# Varying a nanobody against a PIN domain-containing protein

The surface this nanobody covers is mostly helical, a mix of leucines, small residues and charged side chains, with a few loop residues alongside. It belongs to a PIN domain-containing protein from Burkholderiaceae.

Target sequence: MKALPTISKPVVLPDASVWFSAYAFGWGYRAFSIPAEVLREQLGAADTTRSQLALAFELGRKRISLSIEKCSSADAGERIALRTLDV

Starting nanobody: QVQLVESGGGLVQAGGSLRLSCAASGFTFSNYIMAWFRRAPGKEREFVAYIIGSDGSTEYTDSVKGRFTISRDHAKNTVSLQMNSLRPEDTAVYYCAKAELRRYKPIYYWGQGTRVTVSA

Predicted complex (target, then binder):
């Protein structure tokens, strides 16, 4: 039985992108970003303010975990930009 | 079935404090994100604060950071908003809300609201 990756708390950047990291045993640590556009369109963020992007992220944690589960590791530890949460 | 009842509003002088409470029934809030919103006269409802029911993490709108504190009581199934250093611009009807994601959009279940008036 393979556990979904554990997602960190979000960090909302000045450009309104949201950074996070994730870990699972055997899967490793990986770094991600979600553009504000994806949070608005696919997770329903009301606007691009820090509080609303963070709220959308928190409501959508399960969907985010599912969408990253099959991601390959990025070369050289690069942050993986999630252009969509659809798999 | 889901019910949220706010209390604790009233009239207070600028610089004063109030504590709002929200009693939840029909669900256990520890599985949800709970929030406070407010609506000033003539304005749209705006976000104030949320608390994640499962781990107690919080977030605030910038204008209330350092002055307001959202908290929870699992035993009473209540969420509270401690409001300190109140200003006249904090005057609004305050609403408790349960937030959940439905078809990839947040859906809010609202209480009736409690009025807060801050006089100069």
């Amino acid at each position: 039985m393979k556990a979904l990756p554990t997602i960190s708390k979000p960090v909302v950047l000045p450009d309104a992108s949201v950074w996070f990291s994730a870990y699972a045993f055997g899967w490793g640590y990986r770094a991600f970003s979600i553009p504000a556009e994806v949070l608005r369109e696919q997770l329903g963020a009301a606007d691009t303010t820090r509080s609303q992007l963070a709220l959308a992220f928190e409501l959508g944690r399960k969907r985010i975990s599912l969408s990253i589960e099959k991601c390959s590791s990025a070369d050289a530890g690069e942050r993986i930009a999630l252009r969509t949460l659809d798999v | 079935q889901v019910q949220l009842v706010e209390s604790g509003g009233g009239l207070v002088q600028a610089g004063g404090s109030l504590r709002l409470s929200c009693a939840a029934s029909g669900f256990t809030f520890s599985n949800y994100i709970m929030a406070w919103f407010r609506r000033a006269p003539g304005k749209e409802r705006e976000f104030v604060a949320y608390i994640i029911g499962s781990d107690g993490s919080t977030e605030y709108t910038d204008s209330v950071k350092g002055r307001f504190t959202i908290s929870r009581d699992h035993a009473k199934n209540t969420v509270s908003l401690q409001m300190n250093s109140l200003r006249p611009e904090d005057t609004a009807v305050y609403y408790c809300a349960k937030a959940e994601l439905r078809r990839y959009k947040p859906i809010y279940y609202w209480g009736q609201g409690t009025r807060v008036t801050v006089s100069a």

Structures and outcomes alike are computed, not measured: each effect comes from comparing predicted interfaces. Every candidate is built on the best design so far, the incumbent, and judged against it. Numbering is sequential along each chain, with no antibody scheme applied, and residues are the binder's unless assigned to the target.

1. I33Y replaces a CDR1 isoleucine that rests against target L55, E58 and L59. The candidate is predicted to bind more weakly and is set aside. It cannot be placed reliably on the target, so its contacts are unknown, but the ring may be too bulky for this spot.

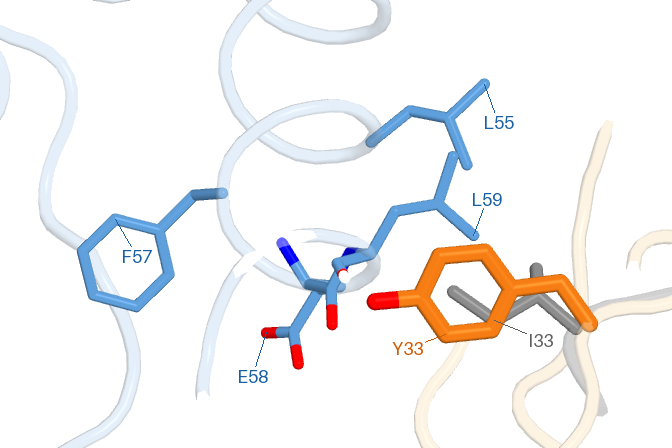
I33Y laid onto the earlier design's pose, with the old side chain gray, the new one orange and target L55, F57, E58 and L59 blue. Only one of the repeated predictions is pictured each time, with dashes for its possible hydrogen bonds; a bond that most other predictions lack is treated as absent in the text.

2. S57T adds a methyl group to a CDR2 serine that hydrogen-bonds to target K9. Predicted binding is about the same, and serine stays. The threonine only grazes that lysine, which suggests the hydrogen bond contributes little.

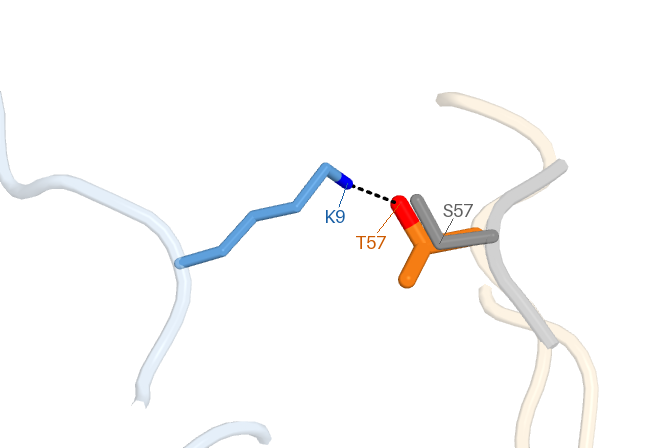
S57T beside target K9.

3. I52V/R103G shortens a CDR2 isoleucine lying against target E58 and removes a CDR3 arginine side chain that has no stable partner. The modelled interface improves greatly, making this the incumbent. V52 keeps the old contact, while the G103 backbone hydrogen-bonds to target R63. Y104 gains packing against target Q42 and a hydrogen bond to target D86, and framework F47 reaches target L55. Glycine may let the loop settle closer while removing a positive charge near the target's arginine, though this comparison cannot divide the credit between the substitutions.

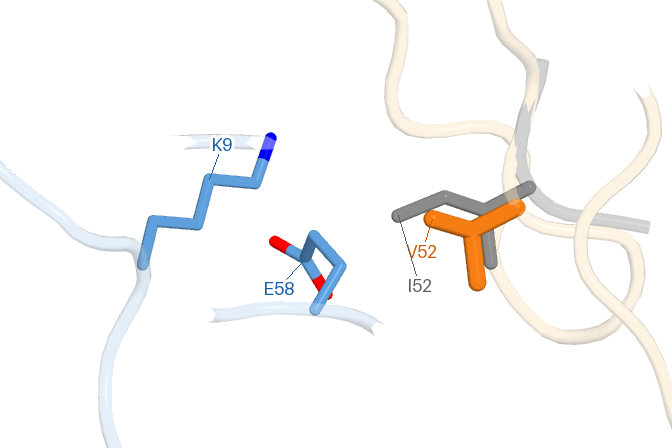
I52V with target K9 and E58.

4. Y108F takes the hydroxyl off a CDR3 tyrosine that only brushes target L55. This is expected to reduce affinity, so tyrosine stays. The phenylalanine is just as peripheral; S57 regains its bond to target K9, and F47 loses target L55. The contacts do not clearly explain the result.

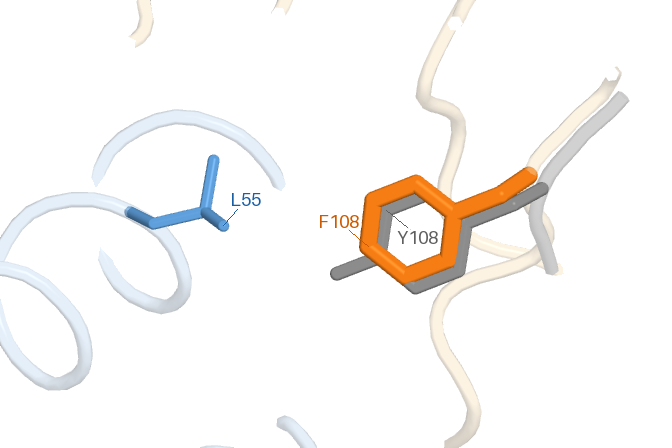
Y108F near target L55.

5. E100L/L101S changes neighbours in CDR3: E100 hardly meets target L59, whereas L101 nestles among target L43, L59 and R63. The pair is predicted to bind worse and is dropped. L100 remains marginal, S101 retains only target L59, and although A99 now meets that leucine too, the hydrogen bonds to target R63 and D86 disappear. Losing the nonpolar bulk of L101 is a plausible cause, but it is not tested alone here.

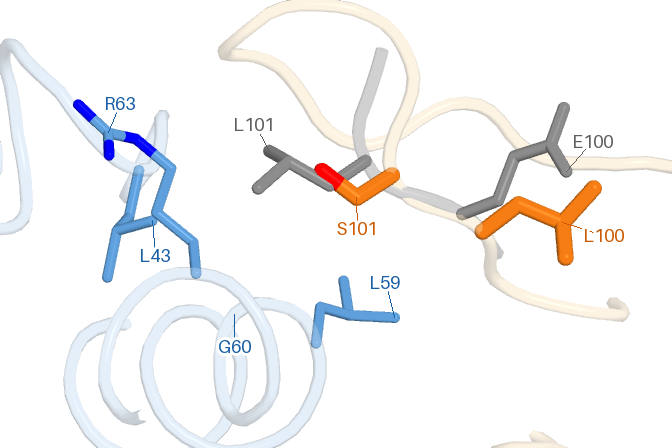
E100L/L101S with target L43, L59, G60 and R63.

6. Y50F alters a CDR2 tyrosine that lies against target A54, L55 and E58 and hydrogen-bonds to that alanine's backbone. The candidate is predicted to bind more tightly and becomes the incumbent. F50 keeps the ring's packing without the hydrogen bond, while F47 loses touch with target L55. The ring seems to be the useful part; a hydroxyl at an interface does not always repay the cost of shedding its water.

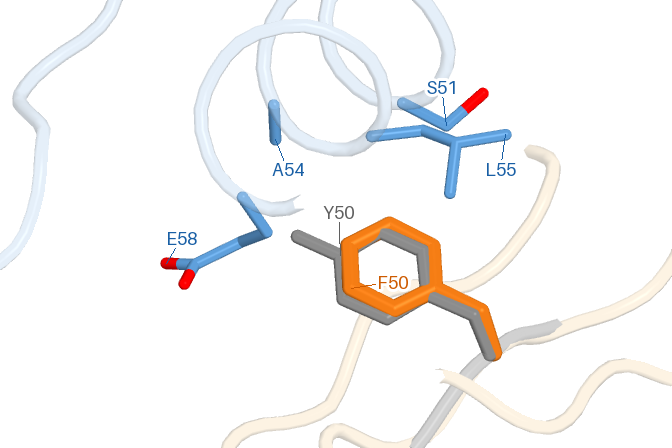
Y50F against target S51, A54, L55 and E58.

7. Y108L puts a branched aliphatic side chain in place of the tyrosine that skims target L55. The modelled interface deteriorates sharply, and the incumbent stands. L108 has no lasting target contact. P106 gains target L59, but L101 loses target L43 and G103 loses its bond to target R63. These remote changes suggest that Y108 helps hold CDR3 in shape.

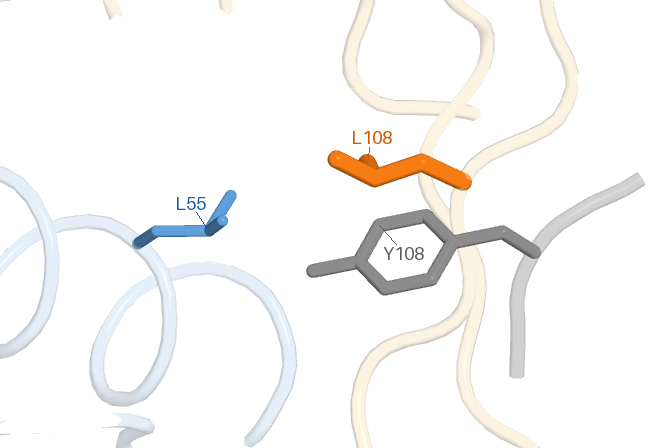
Y108L near target L55.

8. L101F enlarges the leucine seated among target L43, L59 and R63. Weaker binding is predicted, so leucine is retained. The ring touches target L43, L59 and G60, and both A99 and P106 gain target L59, but the G103 bond to target R63 is lost. A larger side chain probably shifts the loop away from that arginine, a cost the extra packing does not cover.

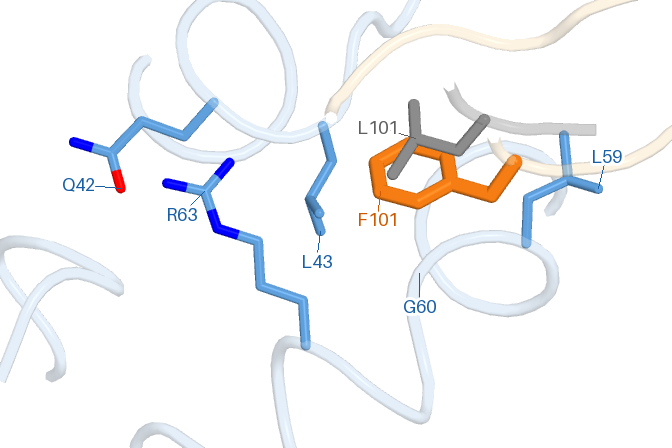
L101F among target Q42, L43, L59, G60 and R63.

9. F50P/E59D replaces the ring covering target A54, L55 and E58, and shortens a CDR2 glutamate that forms a salt bridge with target R50 and touches target A54. The candidate is predicted to bind far worse and is discarded. No trustworthy complex emerges. Proline could distort the strand as well as remove the ring, and aspartate may fall short of the arginine.

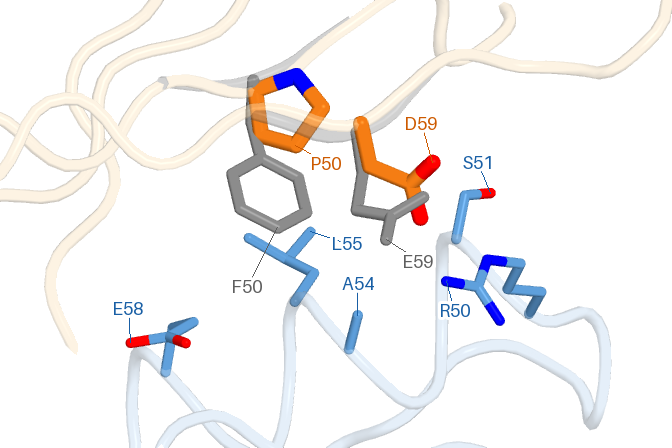
F50P/E59D laid onto the earlier design's pose, with target R50, S51, A54, L55 and E58.

10. F50V/Y108D trades the same ring for valine and puts an acid in place of the tyrosine at the edge of target L55. A large loss of affinity is expected, and neither substitution is kept. The binder's placement is uncertain. Valine may cover too little of the helix, but the earlier changes at 108 make that position an equally reasonable suspect.

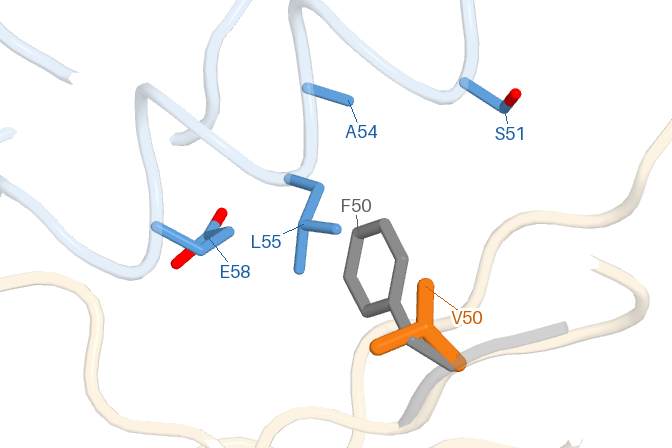
F50V superimposed on the earlier design's pose, with target S51, A54, L55 and E58.

11. I33K/E59F puts a charge where isoleucine meets target L55, E58 and L59, and a ring where glutamate pairs with target R50. Predicted binding is much weaker, leaving the incumbent in place. There is no dependable pose to inspect. Chemically, lysine is a poor neighbour for leucines and phenylalanine cannot form a salt bridge, so either could be responsible.

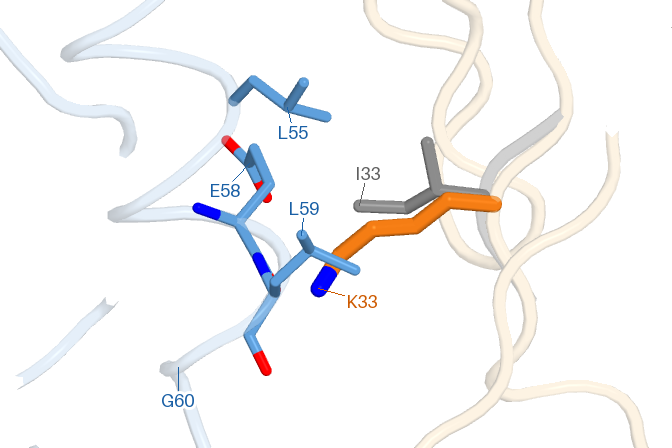
I33K laid onto the earlier design's pose, with target L55, E58, L59 and G60.

12. G103S adds a small side chain to the glycine whose backbone bonds to target R63. The modelled interface deteriorates greatly, and glycine stays. S103 makes no persistent contact, and Y104 now leans on target R63. This single substitution shows that glycine itself matters in the model, probably because the loop needs a backbone shape or a close approach that a side chain hinders.

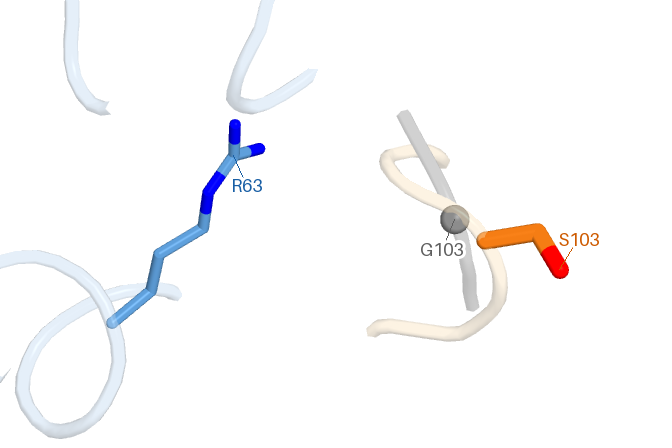
G103S beside target R63.

13. I33V/F50Y trims the isoleucine touching target L55, E58 and L59, and returns the hydroxyl to the ring over target A54, L55 and E58. Expected affinity is essentially unchanged, so the incumbent remains. V33 loses target L55, and Y50 recovers its bond to the backbone of target A54. F47 gains target Q52 and L55, and A99 gains target L59. Since phenylalanine was favored in candidate 6, valine or the surrounding repacking may offset the tyrosine's cost.

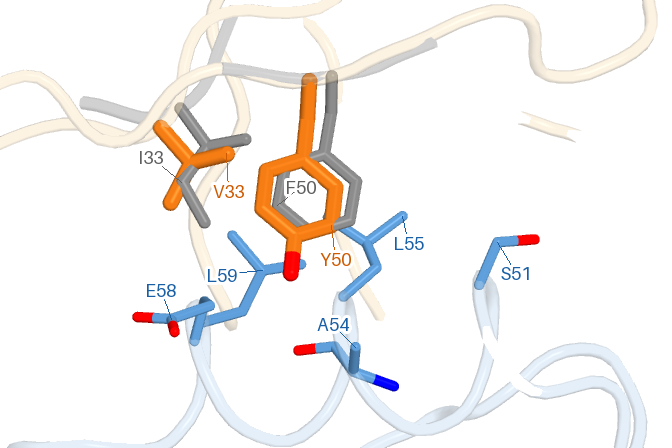
I33V/F50Y with target S51, A54, L55, E58 and L59.

14. A99V/Y104W enlarges two CDR3 residues. A99 lightly touches target L59, while Y104 lies against target Q42 and hydrogen-bonds to target D86 and, backbone to backbone, to target G44. The pair is predicted to bind much more weakly and is not kept. V99 presses against target L59, but W104 exchanges all the tyrosine's contacts for packing against target R63. L101 also loses target L43, and G103 its hydrogen bond. Tryptophan may not fit the tyrosine's site, though valine could also displace the loop.

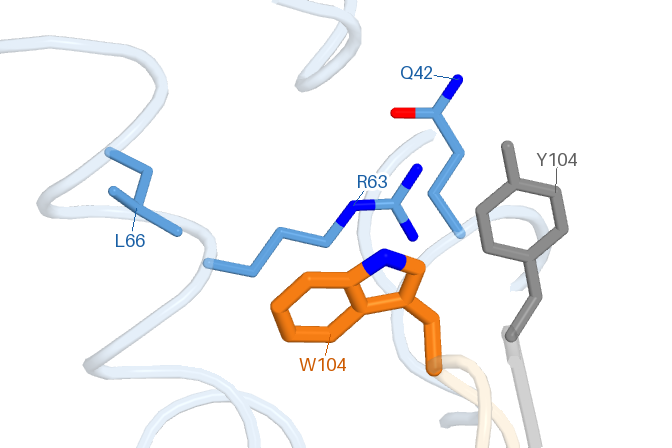
Y104W with the old binder laid onto the new pose, near target Q42, R63 and L66.

15. A99W/G103K places large side chains at the alanine beside target L59 and the glycine bonded to target R63. Far worse binding is predicted, and the incumbent holds. The candidate finds no convincing position on the target. Losing glycine could be enough, judging by G103S; crowding by tryptophan and repulsion between lysine and the target's arginine may add to it.

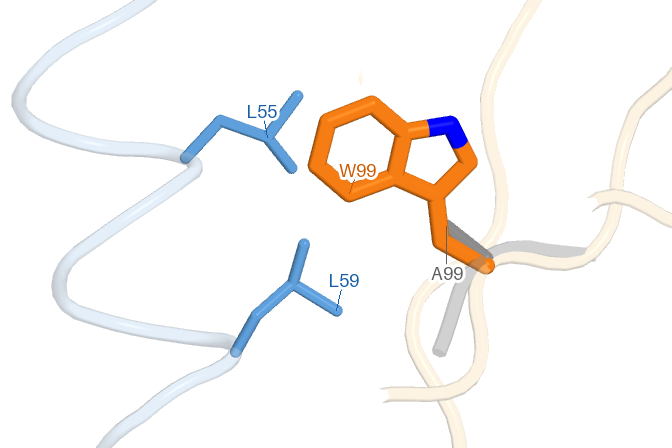
A99W superimposed on the earlier design's pose, with target L55 and L59.

16. A99I/G103D gives the same two positions, next to target L59 and R63 respectively, an isoleucine and an acid. This is expected to reduce affinity greatly, and both are dropped. I99 meets target L55 and L59, but D103 finds no stable partner, and Y104 shifts from target Q42 to target R63. A charge complementary to the arginine apparently cannot stand in for glycine, although isoleucine may share the blame.

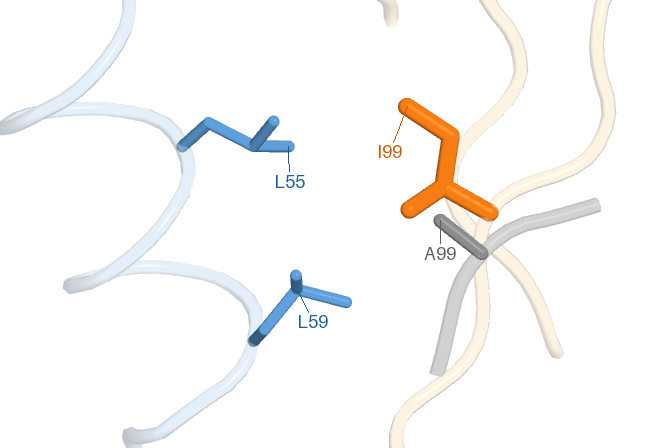
A99I against target L55 and L59.

17. D55K reverses the charge of a CDR2 aspartate with no consistent target contact in the incumbent. The candidate is predicted to bind far more weakly, so aspartate stays. K55 has no regular partner either, and Y104 gains contact with target R63, which hardly explains so large an effect. D55 forms a salt bridge with target K9 in the starting design, so repulsion from that lysine is one possibility.

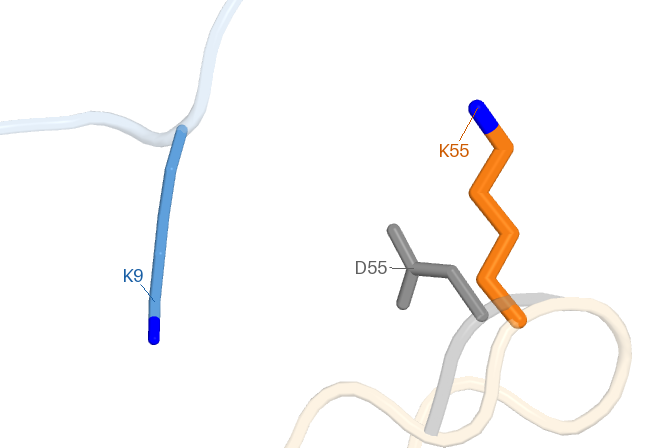
D55K near target K9.

18. T58S/P106I changes a CDR2 threonine with no settled target contact and a CDR3 proline resting on target G44. The modelled interface improves, and this candidate takes over as incumbent. S58 stays out of contact, while I106 keeps target G44 and extends to target L55, A56 and L59. A99 gains target L59 as I33 loses target L55. Fuller coverage of the nonpolar patch by isoleucine is the likelier explanation, but neither substitution is tested alone.

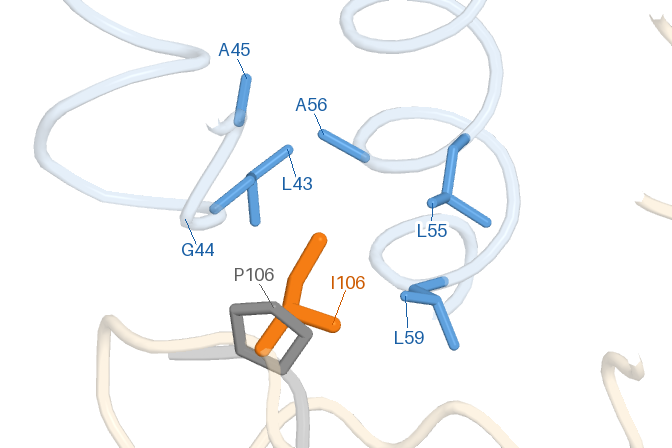
P106I among target L43, G44, A45, L55, A56 and L59.

19. F50L/L101N replaces the ring over target A54, L55 and E58 and the leucine among target L43, L59 and R63. The result is predicted to bind much worse and is set aside. L50 retains only target L55. N101 swaps its packing for a hydrogen bond to the backbone of target L43, and Y104 loses its backbone bond to target G44. Reduced nonpolar contact at both substituted positions probably outweighs the new bond and some repacking nearby.

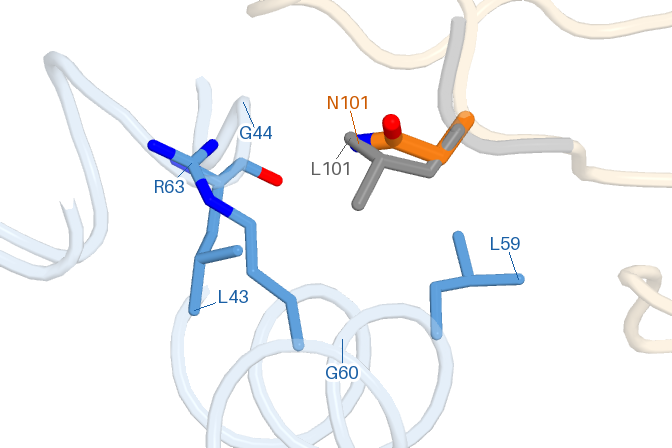
L101N with target L43, G44, L59, G60 and R63.

The best design overall is candidate 18, which carries Y50F/I52V/T58S/R103G/P106I. It is predicted to bind far more tightly than the starting nanobody, and its interface is modelled with confidence.

Final nanobody: QVQLVESGGGLVQAGGSLRLSCAASGFTFSNYIMAWFRRAPGKEREFVAFIVGSDGSSEYTDSVKGRFTISRDHAKNTVSLQMNSLRPEDTAVYYCAKAELRGYKIIYYWGQGTRVTVSA

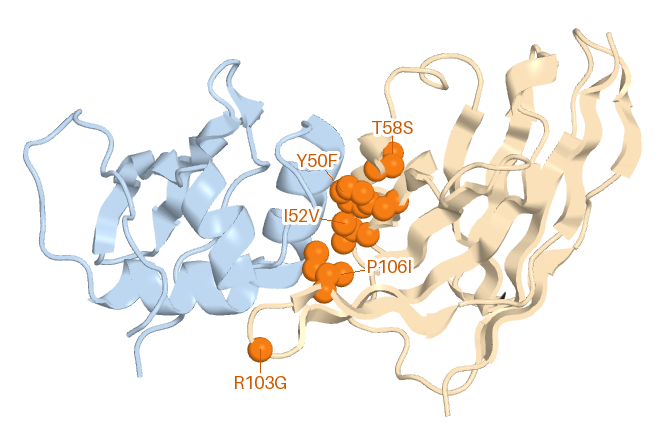
The whole final complex, with the target pale blue, the binder pale orange and the side chains that differ from the start as orange spheres.

The predictions favor a binder that covers target L55, L59 and their neighbours with nonpolar side chains of closely matched size. That means an aromatic ring at 50, preferably phenylalanine, isoleucine or perhaps valine at 33, and leucine at 101. Isoleucine at 106, valine at 52 and a small alanine at 99 also suit the site, though the evidence for them comes from paired substitutions.

Around this patch, the favored designs make specific polar contacts. G103 offers its backbone to target R63, Y104 bonds to target G44 and D86, and the acids E59 and framework D62 pair with target R50. The predictions also favor keeping D55 and Y108, despite how little they touch the target. They argue against a side chain at 103, a positive charge at 55 and an aromatic ring at 33 or 101, and, less directly, against polar residues at 101, smaller residues at 50 and tryptophan at 104.